# A nanobody against a gamma-glutamylcyclotransferase family protein

The starting design was a 112-residue nanobody that sat against the strands and N-terminal loop of its target, a gamma-glutamylcyclotransferase family protein from Salisediminibacterium. All structures and binding outcomes described here were computed rather than measured.

Target sequence: MMNELYVFVYGTLMEGESNHHLLAHAKKTEKRAATNGFLVDTGNGYPALVETGETATYGEVYQIEESDLPSLDQLEGYSGPGNLTNLYERKVQLVKGESGREYAAIVYVFQTDRGMVPIPGNDWRKRQ

Starting nanobody: EVQLVESGGGLVQAGGSLRLSCVASGINVENAALAWYRQPPGNERDWVATIVKKKSLYADSVKGRFTVSRDNAKNTLYLQMNSLEPEDTATYYCWDLLRLIWGQGTLVTVSS

Modelled complex:
Amino acid sequence: MMNELYVFVYGTLMEGESNHHLLAHAKKTEKRAATNGFLVDTGNGYPALVETGETATYGEVYQIEESDLPSLDQLEGYSGPGNLTNLYERKVQLVKGESGREYAAIVYVFQTDRGMVPIPGNDWRKRQ
Amino acid sequence: EVQLVESGGGLVQAGGSLRLSCVASGINVENAALAWYRQPPGNERDWVATIVKKKSLYADSVKGRFTVSRDNAKNTLYLQMNSLEPEDTATYYCWDLLRLIWGQGTLVTVSS
Repeated sequence: MMNELYVFVYGTLMEGESNHHLLAHAKKTEKRAATNGFLVDTGNGYPALVETGETATYGEVYQIEESDLPSLDQLEGYSGPGNLTNLYERKVQLVKGESGREYAAIVYVFQTDRGMVPIPGNDWRKRQ
Repeated sequence: EVQLVESGGGLVQAGGSLRLSCVASGINVENAALAWYRQPPGNERDWVATIVKKKSLYADSVKGRFTVSRDNAKNTLYLQMNSLEPEDTATYYCWDLLRLIWGQGTLVTVSS
């Protein structure tokens, strides 16, 4: 059974970034897209989207299969809803692609900024 | 345990209306990302509508005719289908996007 499942990525999973290999087989449906939230620098070589707020964070959209989720969950340190050991929480957010298409997409988020430094422009590719 | 149970399908003449229900247990529909899909006889499932937070998205083929909504007190997702056409004939499924849980489906048949 083929489901239309989408993920919004904004950090190391994007094309050209260190973990993109986990999505190498997936179809990129938006090379540039935005979702609500703001981006912080974790200080560990990767960003986090803080899910609150009304600013836009930029990234990419990929169409995935349900079978792709375990590897993404493992990368993001997600072990199920409400697990206190989770690094990121897996959520669904509205994402608007540059094409004008809107998605209900899977996103890995922080619930708070945890005192981390905002990334100006909310775009990991422009962090330097 | 999360369960989704659809109902409200049946036979209706073209131009008619139906309201489908998806009663949820194990989750709160208020906070869920939920969708309706349909599977025409002999075809793949097609996306119909999604509701997430306070926003609804619709396939072009149903815009203006179908409306997705929630009743939080009854923990139920609805699909109001108006101006039905024979091509709307399908089994309609409720789907939880985050948990990847499907309901059993409810059959809608639209006669000409």

Numbering runs sequentially along each chain and follows no antibody scheme. The nanobody's Ala33 in CDR1 and Leu97 in CDR3 rested on target Val92, while Val52, Lys55 and Leu57 in CDR2 gathered around target Leu94. Elsewhere in CDR3, Leu98 lay along target Arg90 to Val92, Trp95 met target Asn3, and Leu100 touched target Leu5 and Glu66. Framework Arg45 reached target Met1.

## CDR3 between the strand and the N-terminus

Trial 1 changed the nanobody's leucine 98 to phenylalanine, which was predicted to be severely damaging. The leucine had lain against target Arg90, Lys91 and Val92, with a backbone hydrogen bond to Arg90. The variant could not be placed reliably on the target. A rigid aromatic ring may have been too bulky for a site that accommodated a branched aliphatic side chain.

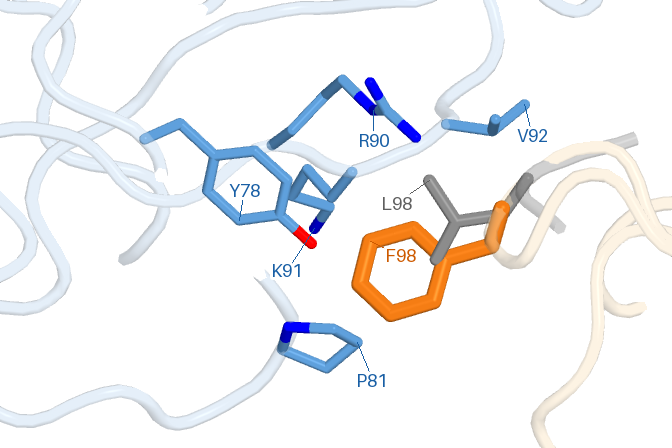
Leucine 98 (gray) to phenylalanine (orange), with target Tyr78, Pro81, Arg90, Lys91 and Val92 in blue. The close-ups each come from a single predicted structure, whose polar contacts are dashed; the description keeps to bonds found in a majority of the models.

Trial 2 changed tryptophan 95 to phenylalanine and arginine 99 to asparagine, a pair predicted to stabilize the complex. The smaller ring at 95 moved from target Asn3 to Met2, and Asn99 grazed target Pro81, whereas the arginine had lacked a lasting partner. Binder Leu57 gained target Ala104, although binder Arg45 lost target Met1 and binder Leu97 loosened from target Val92. Removing a positive charge near target Arg90 and Lys91 may have helped, but this trial did not separate the substitutions. Both were carried forward.

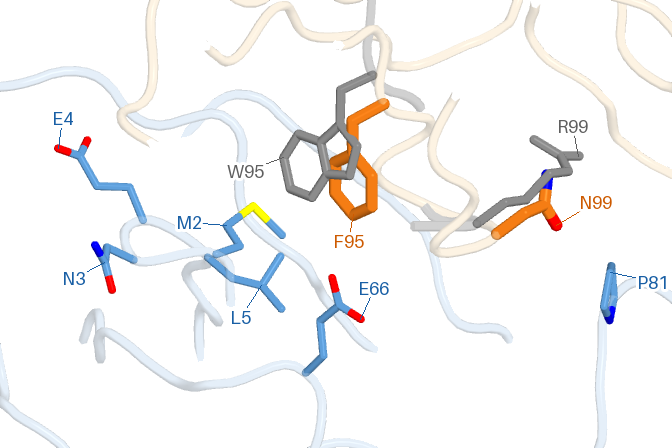
Tryptophan 95 to phenylalanine and arginine 99 to asparagine, with target Met2, Asn3, Glu66 and Pro81.

Trial 3 combined leucine 57 to serine, phenylalanine 95 to valine, leucine 97 to valine and leucine 98 to serine. Relative to the best design so far, the set was predicted to destabilize the complex greatly. It shrank side chains that had covered target Glu102 to Ala104, Met2 and Lys91, and no dependable binding arrangement emerged. The combined loss of nonpolar surface was a plausible cause.

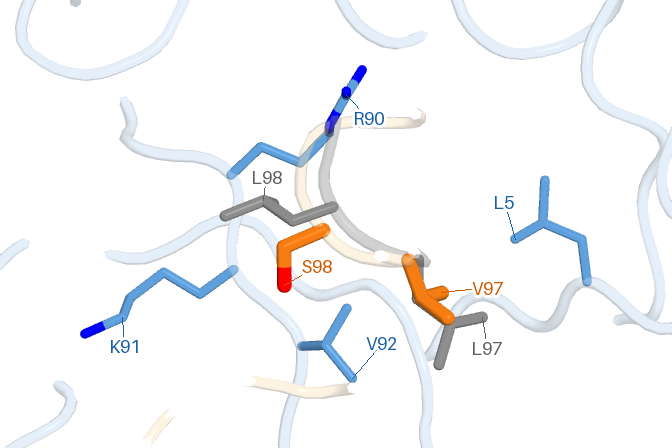
Leucine 98 to serine and leucine 97 to valine, with target Leu5, Arg90, Lys91 and Val92.

## CDR1, CDR2 and the surface around target Leu94

In trial 4, lysine 55 to tryptophan and phenylalanine 95 to tyrosine were together predicted to be damaging. Trp55 still leaned on target Leu94 but could not replace the lysine's salt bridge to target Glu102. Tyr95 left target Met2 and hydrogen bonded to target Glu66, which lost its bond to binder Trp102. Nearby packing also shifted. The variant seemingly gave up a charge pair while merely exchanging one hydrogen bond for another, and it was dropped.

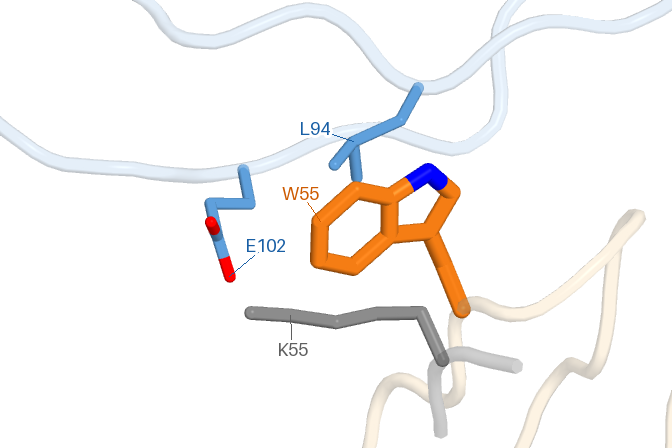
Lysine 55 to tryptophan, with target Leu94 and Glu102.

Alanine 33 to histidine, in trial 5, was predicted to destabilize the complex. Both side chains touched target Val92, so the contacts alone did not explain the result. A larger, more polar ring may have suited that nonpolar spot less well than a methyl group. Alanine stayed.

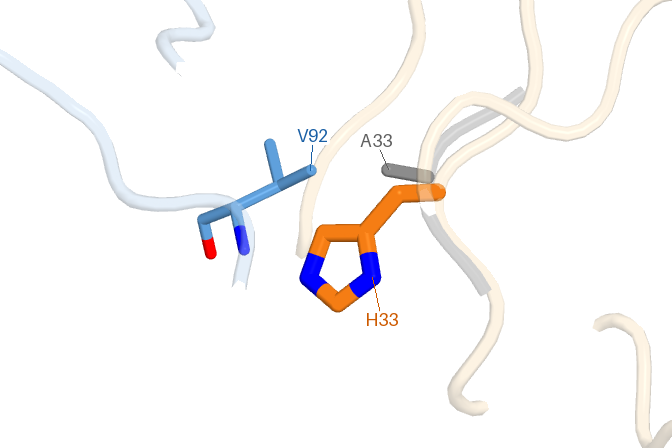
Alanine 33 to histidine, beside target Val92.

Trial 6 changed glutamate 30 to arginine and was predicted to be tolerated, with no clear gain or loss. Neither residue engaged the target consistently, which probably explained why even a charge reversal mattered so little. The best design so far kept its glutamate.

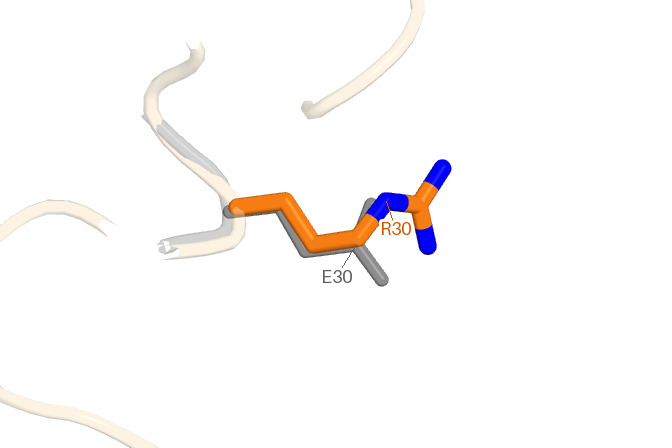
Glutamate 30 to arginine, with no target residue near enough to be drawn.

Trial 7 brought together threonine 50 to serine, lysine 55 to leucine, leucine 57 to proline and phenylalanine 95 to tyrosine, and was predicted to be highly damaging. The variant had no trustworthy placement. Leucine could not supply the salt bridge to target Glu102, and proline may have distorted the backbone where binder Leu57 had covered target Glu102, Tyr103 and Ala104. No single substitution could be blamed.

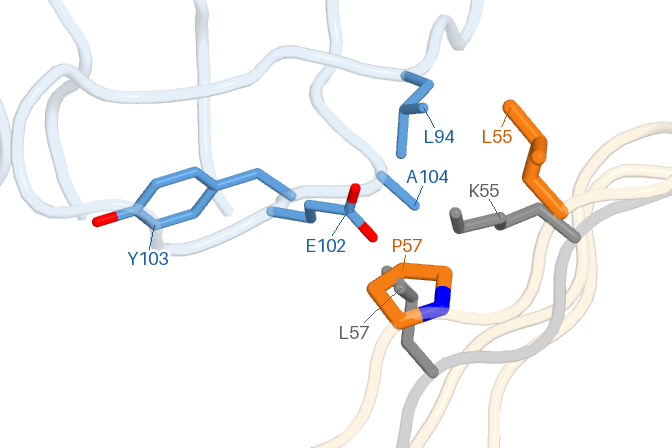
Leucine 57 to proline and lysine 55 to leucine, with target Leu94, Glu102, Tyr103 and Ala104.

Trial 8 changed lysine 53 to glutamate, which was predicted to be advantageous. The lysine had made no persistent contact, but the glutamate settled against target Gln93 and Leu94 and hydrogen bonded to the Leu94 backbone. A carboxylate is a good acceptor for an exposed backbone amide, which probably contributed. Binder Val52 also gained target Gln93 and Ala104, and binder Leu97 regained target Val92, while binder Leu57 lost target Ala104. Glu53 joined Phe95 and Asn99 in the best design so far.

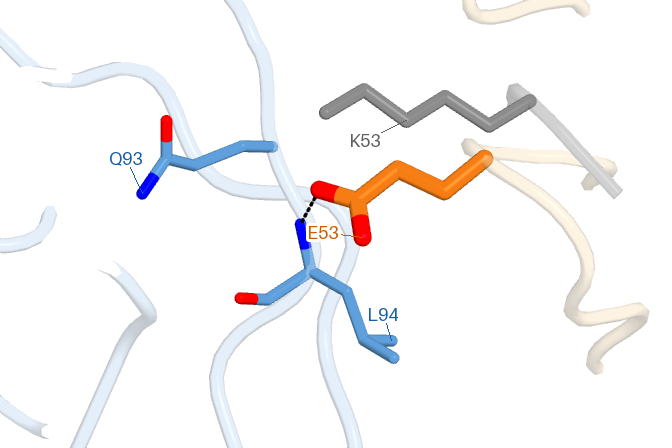
Lysine 53 to glutamate, with target Gln93 and Leu94.

## The nonpolar patch around target Val92

Trial 9 paired tyrosine 58 to proline with leucine 97 to phenylalanine and was predicted to destabilize the complex. Position 58 had no regular partner before or after. Phe97 kept the leucine's contact with target Val92 and added target Leu5, so the contacts offered no evident reason for the decline.

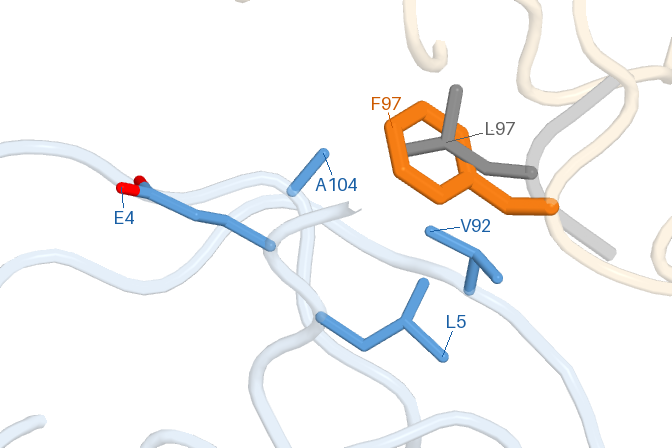
Leucine 97 to phenylalanine, with target Glu4, Leu5, Val92 and Ala104.

Trial 10 made leucine 97 to phenylalanine alone, and it was predicted to be damaging. The ring touched target Val92 and Ala104, and binder Phe95 picked up target Leu5. Broader contact therefore did not guarantee a better design, perhaps because fitting the ring introduced strain. Leucine remained in place.

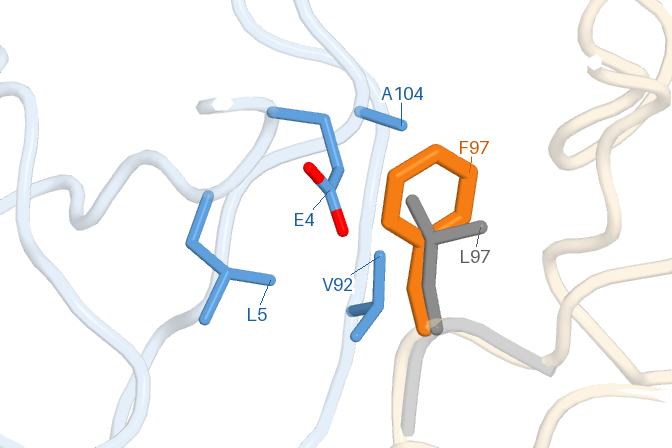
Leucine 97 to phenylalanine, among target Glu4, Leu5, Val92 and Ala104.

In trial 11, the reversion of phenylalanine 95 to tryptophan was predicted to be tolerated, leaving the design about level. The ring returned from target Met2 to Asn3, which binder Tyr37 now touched as well. Either aromatic residue seemed adequate, hinting that the gain in trial 2 owed more to position 99, although the background had since changed. Phe95 was retained.

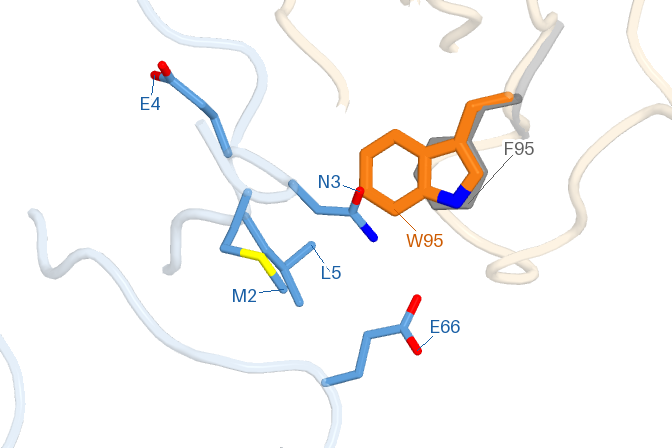
Phenylalanine 95 to tryptophan, with target Met2 to Leu5 and Glu66.

Leucine 97 to lysine and leucine 98 to phenylalanine, in trial 12, were predicted to destabilize the complex severely. The leucines had covered target Arg90 to Val92, and without them no reliable binding mode was found. Placing a charge against nonpolar target Val92 was probably costly, but Phe98 had already caused a comparable loss by itself in trial 1.

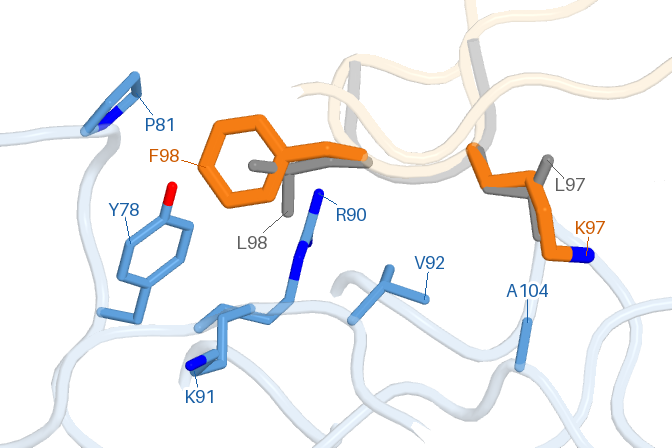
Leucine 98 to phenylalanine and leucine 97 to lysine, with target Tyr78, Pro81 and Arg90 to Val92.

## CDR2 and CDR3 across the strands

Trial 13 changed alanine 33 to serine, glutamate 53 to arginine, lysine 55 to arginine and leucine 57 to tyrosine. The combination was predicted to be very damaging, and its position on the target was uncertain. An arginine side chain could not accept the hydrogen bond that binder Glu53 had taken from target Leu94, and tyrosine may have crowded target Glu102 and Tyr103. These possible causes could not be separated.

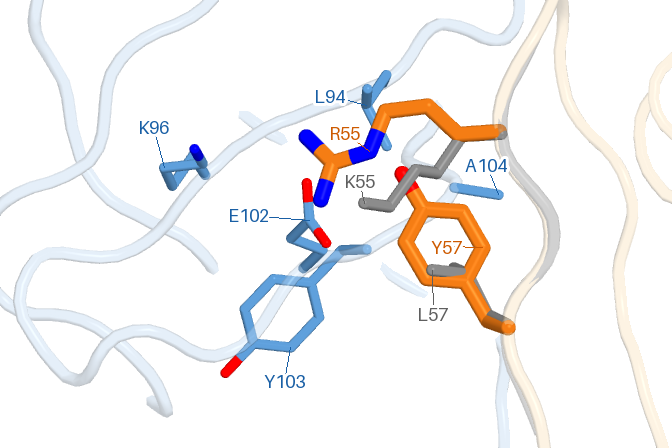
Leucine 57 to tyrosine and lysine 55 to arginine, overlaid on the earlier design's pose, with target Leu94, Lys96 and Glu102 to Ala104.

Trial 14 combined glutamate 53 to aspartate, leucine 57 to serine, phenylalanine 95 to valine and leucine 98 to isoleucine, and was predicted to destabilize the complex greatly. No convincing arrangement remained. Shorter side chains may have fallen short of target Leu94, Tyr103 and Met2, while isoleucine's branching may have altered the fit beside target Arg90.

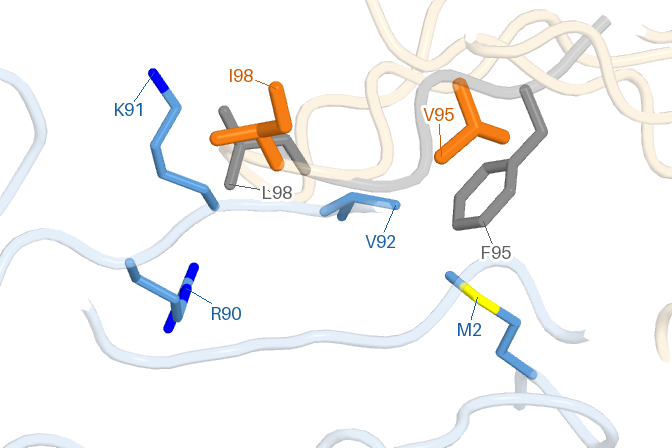
Leucine 98 to isoleucine and phenylalanine 95 to valine, with target Met2, Arg90, Lys91 and Val92.

In trial 15, leucine 97 to glycine and leucine 98 to valine were predicted to be damaging. Val98 preserved the backbone hydrogen bond to target Arg90 but no longer packed against that residue, and Gly97 only brushed target Val92. New contacts from binder Phe95, Leu100 and Trp102 apparently did not make up for the thinner packing. The design from trial 8 remained the best so far.

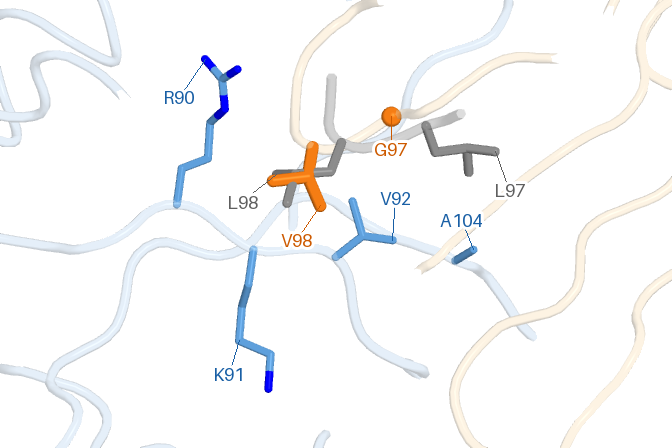
Leucine 98 to valine and leucine 97 to glycine, with target Arg90, Lys91, Val92 and Ala104.

Trial 16 combined asparagine 28 to threonine, serine 56 to proline, tyrosine 58 to proline and leucine 97 to phenylalanine, and was predicted to stabilize the complex. Where the leucine had touched only target Val92, Phe97 nestled among target Leu5, Val92 and Ile106 and made a backbone hydrogen bond to target Arg90. Binder Leu98 added a backbone hydrogen bond to target Tyr78, and binder Thr50 and Leu57 reached target Ala104. In exchange, binder Glu53, Lys55 and Leu98 lost their packing against target Gln93, Leu94 and Val92, respectively.

Binder positions 28, 56 and 58 made no sustained target contact. Yet this variant differed from that of trial 9 only by Thr28 and Pro56, so one or both presumably acted indirectly, perhaps by reshaping a loop so that the ring seated differently. All four substitutions were carried forward.

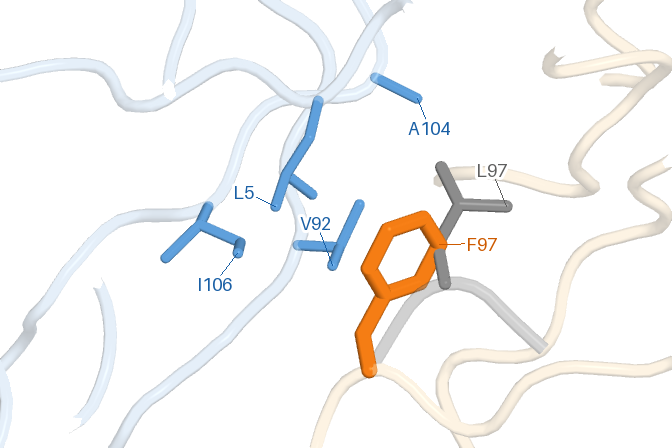
Leucine 97 to phenylalanine, with target Leu5, Val92, Ala104 and Ile106.

Trial 17 changed leucine 57 to tryptophan and leucine 100 to histidine, which was predicted to be severely damaging. Binder Leu57 had rested on target Glu102 to Ala104, and binder Leu100 on target Leu69 and Arg90. The variant could not be positioned with any assurance, possibly because of excess bulk at 57, added polarity at 100, or both.

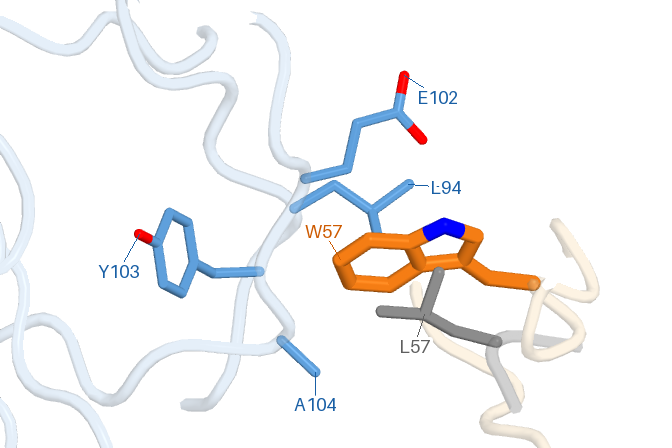
Leucine 57 to tryptophan, with target Leu94, Glu102, Tyr103 and Ala104.

Valine 52 to leucine, in trial 18, was predicted to be tolerated without clear benefit. Both residues touched target Val92, Gln93, Leu94 and Ala104, although with leucine present binder Glu53 lost its hydrogen bond to target Leu94. The extra carbon reached no new partner, and valine was kept.

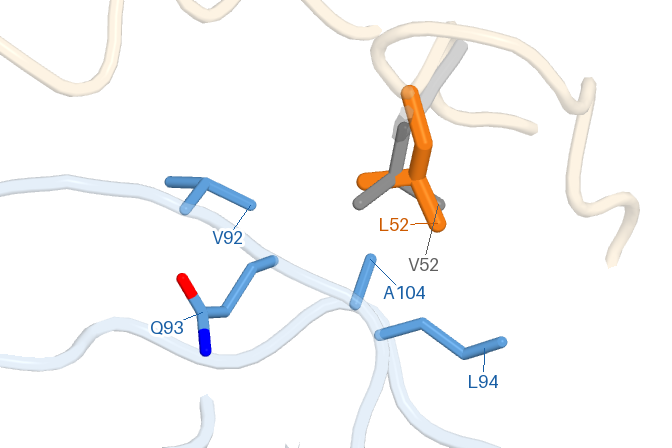
Valine 52 to leucine, with target Val92, Gln93, Leu94 and Ala104.

## The interface as a whole

The best design overall came from trial 16 and was predicted to be far better than the start. It carried Thr28, Glu53, Pro56, Pro58, Phe95, Phe97 and Asn99. Alongside its CDR contacts, framework Tyr37 and Glu44 to Trp47 engaged target Met1 to Glu4.

Final nanobody: EVQLVESGGGLVQAGGSLRLSCVASGITVENAALAWYRQPPGNERDWVATIVEKKPLPADSVKGRFTVSRDNAKNTLYLQMNSLEPEDTATYYCFDFLNLIWGQGTLVTVSS

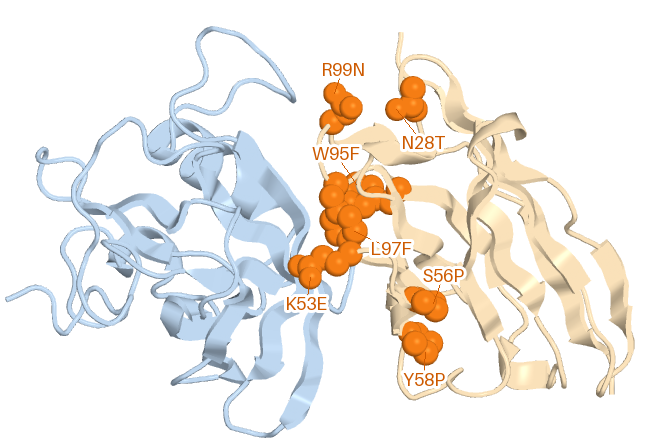
The whole final complex, with the target in pale blue, the binder in pale orange and side chains that differ from the start as orange spheres.

The predictions favored a binder that covered the nonpolar surface around target Val92, Leu94 and Ala104 with closely fitting side chains: a small alanine at 33, valine or leucine at 52, and leucine at 57. In CDR3 they favored leucines at 98 and 100 beside target Arg90, backbone hydrogen bonds to that residue, and phenylalanine or tryptophan at 95 against the target's N-terminus. Binder position 97 suited a substantial hydrophobic residue, with phenylalanine preferred only alongside Thr28, Pro56 and Pro58. The favored polar contacts came from binder Glu53 to the target Leu94 backbone and from binder Lys55 to target Glu102.

The predictions argued directly against phenylalanine at binder position 98 and histidine at 33. On the less specific evidence of combined substitutions, they also disfavored giving up the Lys55 salt bridge, replacing Leu57 or Leu100, placing a charge at 97, and shrinking several nonpolar side chains at once.